Designing a nanobody against ferrous iron transport protein A

An aspartate at the end of an alanine-rich helix marks this site on ferrous iron transport protein A from Curtobacterium. The binder is a nanobody, numbered sequentially along its chain. All structures and outcomes here are computed predictions, with no binding measurements behind them.

Target: MTDPDLPTTGPSQAALARARALAALDGAELGDRLVVRAHDGDGARDALGELTDRTADTVTIATRRGPVTVRRSDVVAAKPVPPPPPRRARRSEVEPSS

Starting nanobody: QVQLQESGGGLVQAGGSLRLSCATSTHTLSLSALAWFRQAPGKEREFVAVLGFKSGSTDYANSVKNRFTISRDNAKNTVYLQMNSLKPEDTAVYYCAAFTVIRSGGGFEVSDNWGQGTQVTVSS

Structure prediction before any mutation:
Amino acid sequence: MTDPDLPTTGPSQAALARARALAALDGAELGDRLVVRAHDGDGARDALGELTDRTADTVTIATRRGPVTVRRSDVVAAKPVPPPPPRRARRSEVEPSS
Amino acid sequence: QVQLQESGGGLVQAGGSLRLSCATSTHTLSLSALAWFRQAPGKEREFVAVLGFKSGSTDYANSVKNRFTISRDNAKNTVYLQMNSLKPEDTAVYYCAAFTVIRSGGGFEVSDNWGQGTQVTVSS
Repeated sequence: MTDPDLPTTGPSQAALARARALAALDGAELGDRLVVRAHDGDGARDALGELTDRTADTVTIATRRGPVTVRRSDVVAAKPVPPPPPRRARRSEVEPSS
Repeated sequence: QVQLQESGGGLVQAGGSLRLSCATSTHTLSLSALAWFRQAPGKEREFVAVLGFKSGSTDYANSVKNRFTISRDNAKNTVYLQMNSLKPEDTAVYYCAAFTVIRSGGGFEVSDNWGQGTQVTVSS
């Protein structure tokens, strides 16, 4: 009866994940590397790189294709990423570990 | 380990106000964020409000916008939830949750700690 594999009485998983992401963005230091997933039209986009700026409403990630500014209201998830491998950090085909 | 102590709940008539407090065992500037969640009987715990400590950013659930305000007093290591224009549907146990970035090597993780909750009951 009391099955622990999937509790249904806790916070919405999406809301908690978003709160954790916003906390990560607020608690990260400039220069930290992370991936930020944010809503982009009907889908979502990842910004991978170093955190270079933040305001009350936004964060800015320096990606290899240039800076990307993301509104906090659009953030779905965020997590740290390891530094890229030497020489070959041209595409984000490498999956960051959590 | 951050310890949290909620207070300020109680019984209030619709249209009234309450201020909840979440006292932390550490300086609030050591936290990344603090959020309020609430849970009504038979429902899932839902997001209410969040405050980011470095940015000063806030966000609110649509159901509480313009009625609730999250704020802090760093001298007292306390975050508040001012609840105005209360409605019976605001009746719930309110929880604070503190989020901390834990840094190691070239990365970080987010740890969360929860209080025990404080009951708010809004009568019509």

That aspartate is the target's D26, which faces the binder's CDR2, while CDR3 and part of the framework lie along the helix. Each variant is compared with the parent, the best design so far.

Is the S32->L variant at least as good as the parent? No, it is predicted to fall short. The binder's S32, in CDR1, rests against target A23, and leucine also reaches G27. The extra contact brings no benefit, perhaps because a bulky side chain fits poorly so near the helix.

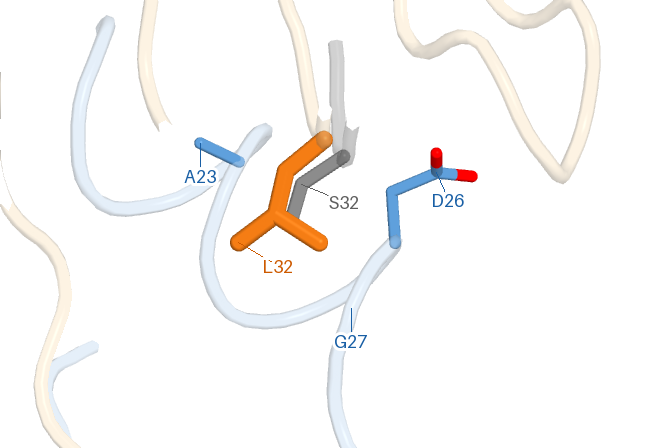
S32->L beside target A23, D26 and G27, with the old side chain gray, the new one orange and target residues blue. Each close-up shows one of several predicted models, with close polar atoms joined by dashes; the text counts only contacts that most of the models share.

Would you expect R103->K to help the binder engage the target? No, modelled engagement seems unaffected. This CDR3 arginine touches target E29 and forms a salt bridge with D32. Lysine pairs with both, so either positive side chain appears to suit this acidic patch. The parent keeps arginine.

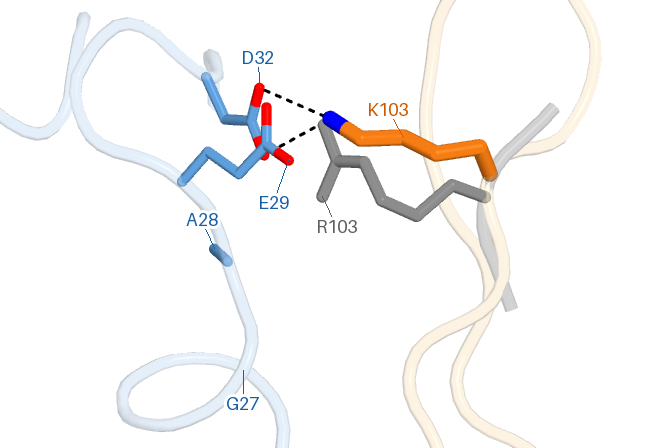
R103->K with target G27, A28, E29 and D32.

Does the F99->R variant gain or lose affinity? It loses a great deal of predicted affinity. In CDR3, F99 covers target L16, A19, R20 and A23, whereas the arginine variant has no reliable modelled placement. A positive charge probably suits neither this largely nonpolar surface nor the neighboring R20.

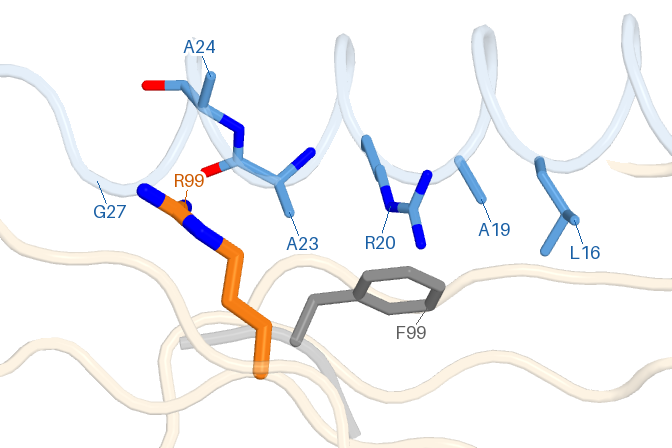
F99->R with target L16, A19, R20 and A23.

Does F53->L measure up to the parent? Yes, it is predicted to match it, though it is not carried forward. This CDR2 position hydrogen-bonds to target D26 through its backbone, which leucine does as readily as phenylalanine.

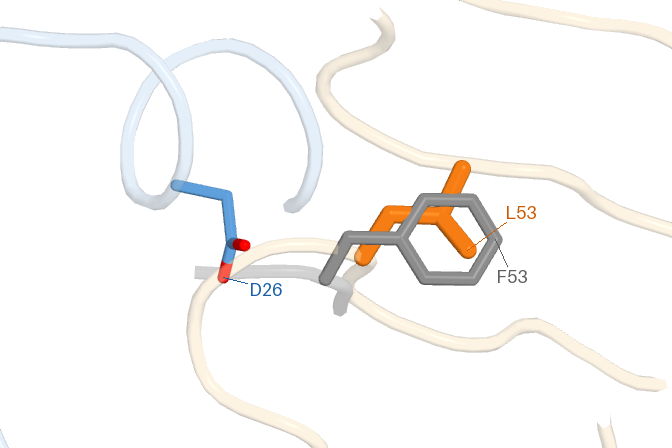
F53->L with target D26.

Should D112->E help engagement? Yes, it is expected to help, and this variant becomes the parent. Both acids at this CDR3 position form a salt bridge with target R20. Elsewhere, binder S32 gains hydrogen bonds to the backbone of target A23 and G27, and binder F47 meets target R18. Glutamate's longer reach may let the binder settle better while keeping the charge pair.

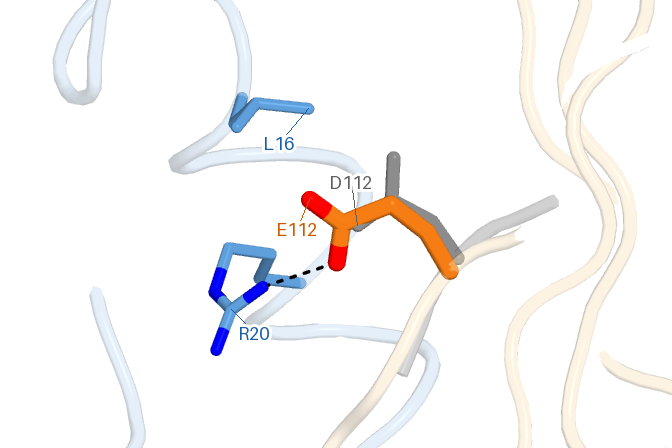
D112->E with target L16 and R20.

Which way does affinity move with G52->L? Predicted affinity rises, and the edit is kept. Glycine in CDR2 only grazes target L22 and D26, while leucine packs against both and against R72. Binder E112 also reaches target L16, although binder F47 and V50 lose contacts around target R18 and A19. Filling the space beside L22 with a hydrophobic side chain likely outweighs those losses.

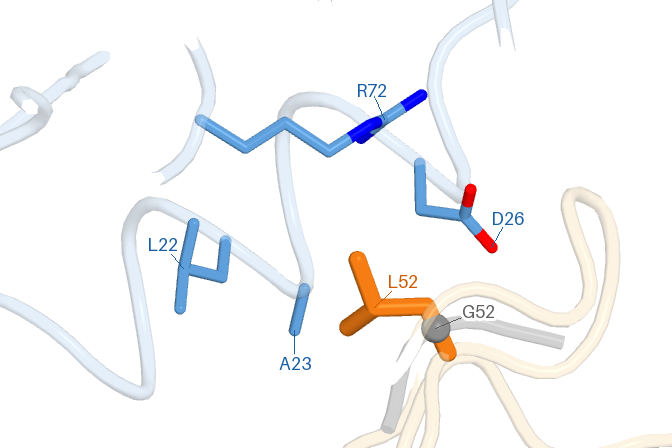
G52->L with target L22, A23, D26 and R72.

Does K54->M clear the bar set by the new parent? It draws level in the prediction, so lysine stays. This CDR2 lysine sits near the target's own R54, a like charge. Methionine removes that pairing, keeps the backbone hydrogen bond to target D26 and packs against it, while binder E112 loses target L16. Removing the charge apparently is not enough.

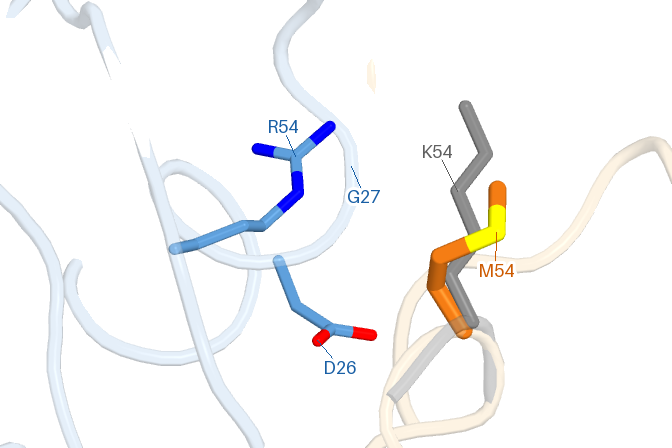
K54->M with target D26, G27 and R54.

Would K54->R together with S55->T help the binder engage? Yes, the pair should help according to the prediction, and both CDR2 edits are carried forward. Arginine remains near the target's positive R54, but adds a salt bridge to target E29 and a hydrogen bond to the backbone of D26. Threonine keeps serine's hydrogen bonds to D26, and both new residues pack against target D26 and R54. Binder F108 and E112 lose touch with target A24 and L16, respectively. The richer network plausibly explains the gain, but neither edit can be credited alone.

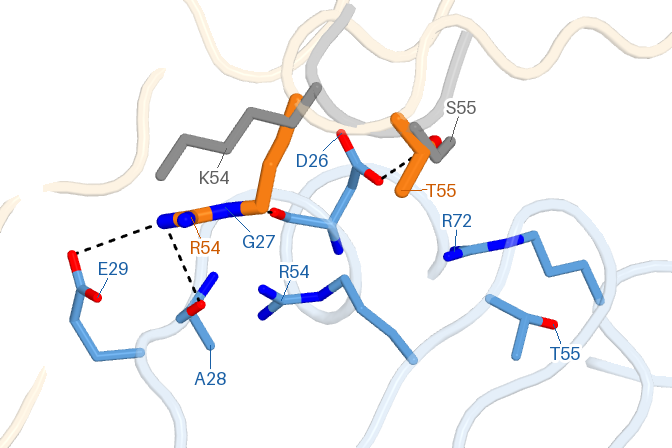
K54->R and S55->T with target D26, E29, R54 and R72.

Is affinity gained or lost with T100->S? Neither; computed affinity is about the same. This CDR3 position makes no lasting contact with the target as either residue, and threonine stays.

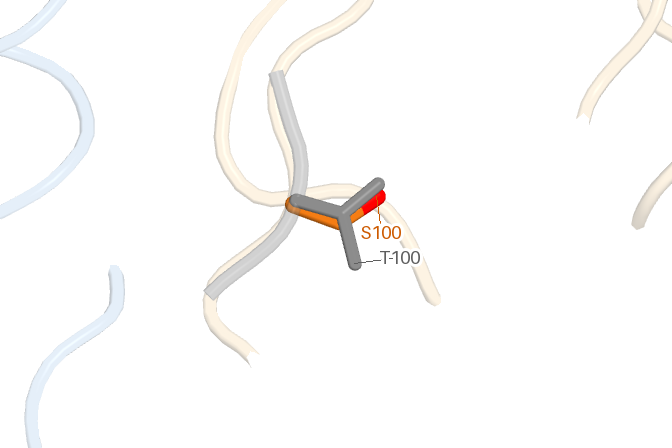
T100->S, with no target residue near enough to draw.

Is T28->L as good as the parent? Yes, it is predicted to be on a par, without replacing it. Neither side chain at this CDR1 position holds onto the target, so the added hydrophobic surface has no steady partner.

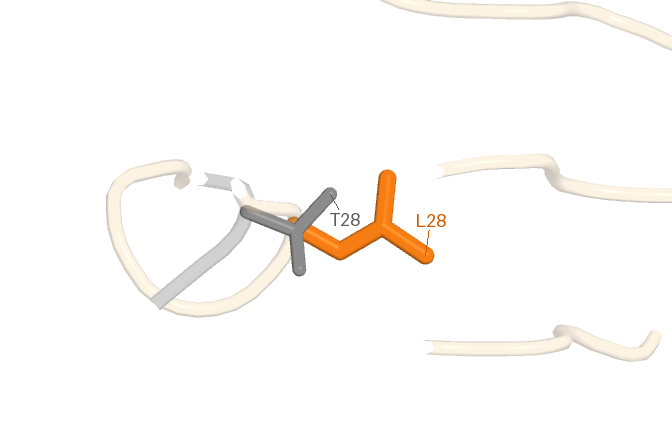
T28->L, with no target residue within drawing range.

Would you expect L52->P with T55->S to help? No, the pair is expected to hinder engagement. Proline touches target D26 but gives up leucine's contacts with L22 and R72. Serine keeps the hydrogen bonds to D26 but trades packing on target D26 and R54 for R72. Binder F53 loses its backbone bond to D26, and new framework contacts with target S12 and A15 do not compensate. Lost packing or a proline-constrained loop could be responsible, though the edits cannot be separated.

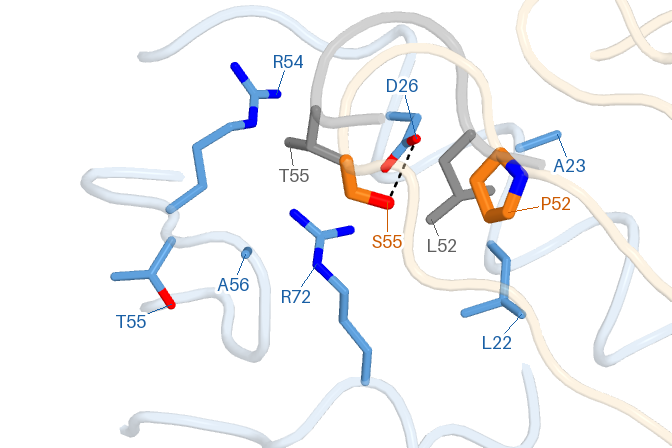
L52->P and T55->S with target L22, D26, R54 and R72.

Does combining L29->S and S32->A in CDR1 raise or lower affinity? Neither; predicted affinity holds, and the parent stays. Binder position 29 has no steady contact either way. Alanine at 32 still rests on target A23 but loses serine's hydrogen bonds to the backbone of A23 and G27.

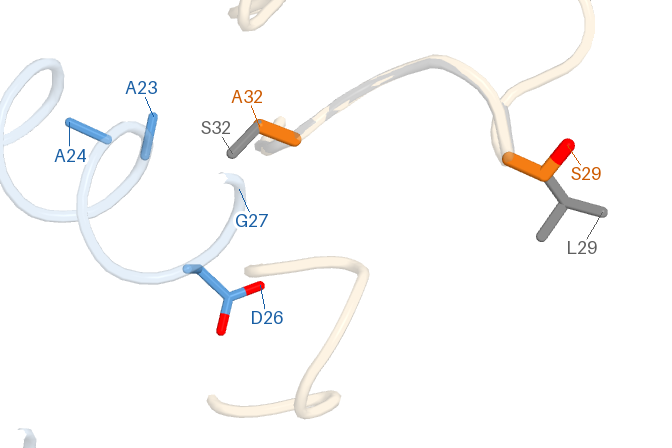
L29->S and S32->A with target A23, A24, D26 and G27.

Does S32->A alone keep up with the parent? Yes, it is modelled as an equal, and serine is retained. The same hydrogen bonds disappear while the contact with target A23 remains. Given the earlier leucine result, small size seems to matter more here than the hydroxyl.

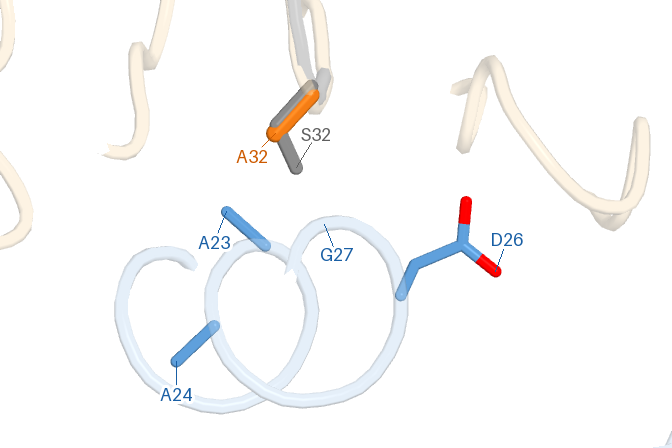
S32->A with target A23, A24, D26 and G27.

Should E109->R improve engagement? No, predicted engagement is essentially unaffected, and glutamate stays. The edit reverses a charge in CDR3, but neither residue has a lasting partner on the target.

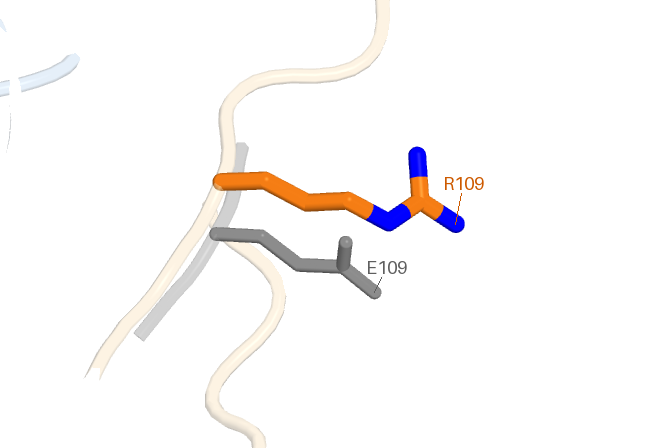
E109->R, with no target residue close enough to show.

Does the binder gain or lose affinity with R54->L? It loses affinity in the prediction. Leucine still packs against target D26 and R54 and keeps its own backbone hydrogen bond. However, the salt bridge to target E29 and the bond to D26's backbone are gone, as is binder F53's bond to D26, while binder E44 gains one to target S12. Arginine's polar contacts therefore seem worth more than relief from the nearby like charge.

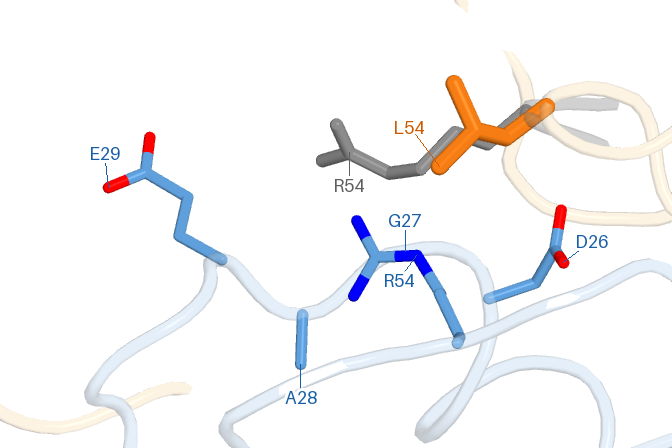
Binder R54->L with target D26, E29 and R54.

Does L52->I with F53->Y reach the parent's standard? No, it is predicted to fall far short. Isoleucine keeps target L22 and D26 but misses R72, and tyrosine only brushes D26, without the backbone hydrogen bond. Binder R54 loses its salt bridge to target E29, and binder T55 loses its packing and side-chain bond to D26. Gains by binder E44, R103 and F108 do not make up for this. The CDR2 grip appears to loosen, but neither edit can be blamed alone.

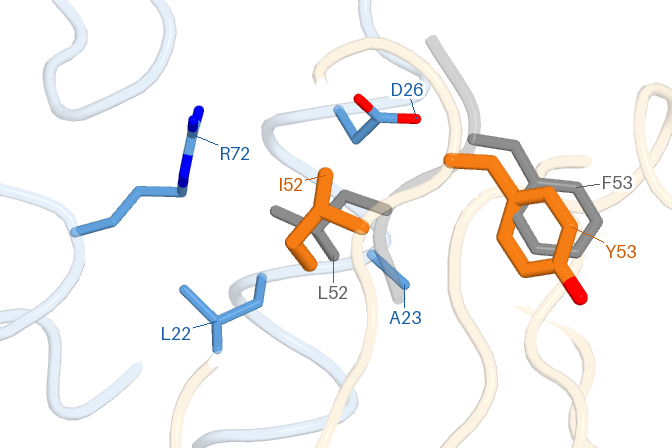
L52->I and F53->Y with target L22, A23, D26 and R72.

The best design overall carries G52->L, K54->R, S55->T and D112->E. It has a confidently modelled interface and is predicted to bind far better than the starting nanobody.

Final nanobody: QVQLQESGGGLVQAGGSLRLSCATSTHTLSLSALAWFRQAPGKEREFVAVLLFRTGSTDYANSVKNRFTISRDNAKNTVYLQMNSLKPEDTAVYYCAAFTVIRSGGGFEVSENWGQGTQVTVSS

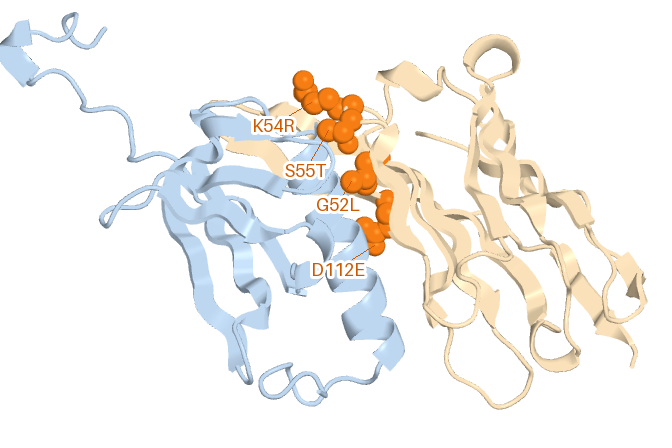
The final complex, with the target pale blue, the binder pale orange and side chains that differ from the start shown as orange spheres.

What does this target want from a binder? The predictions favor a CDR2 that surrounds target D26 with hydrogen bonds from binder positions 53 to 55. They favor leucine at 52 against target L22 and R72, and arginine at 54 reaching target E29, with threonine alongside at 55. Along the helix, they favor nonpolar cover from binder F99, supported in the model by F37 and W114, and a small residue at 32. Charges pair up around this core: glutamate at binder 112 with target R20, arginine or lysine at 103 with target D32, and the untested binder D59 with target R18.

The predictions argue against arginine at binder position 99, bulk at 32, leucine at 54, and CDR2 combinations that weaken the hold on target D26. The edits tried at binder positions 28, 29, 100 and 109, which lack steady target contacts, offer no predicted gain.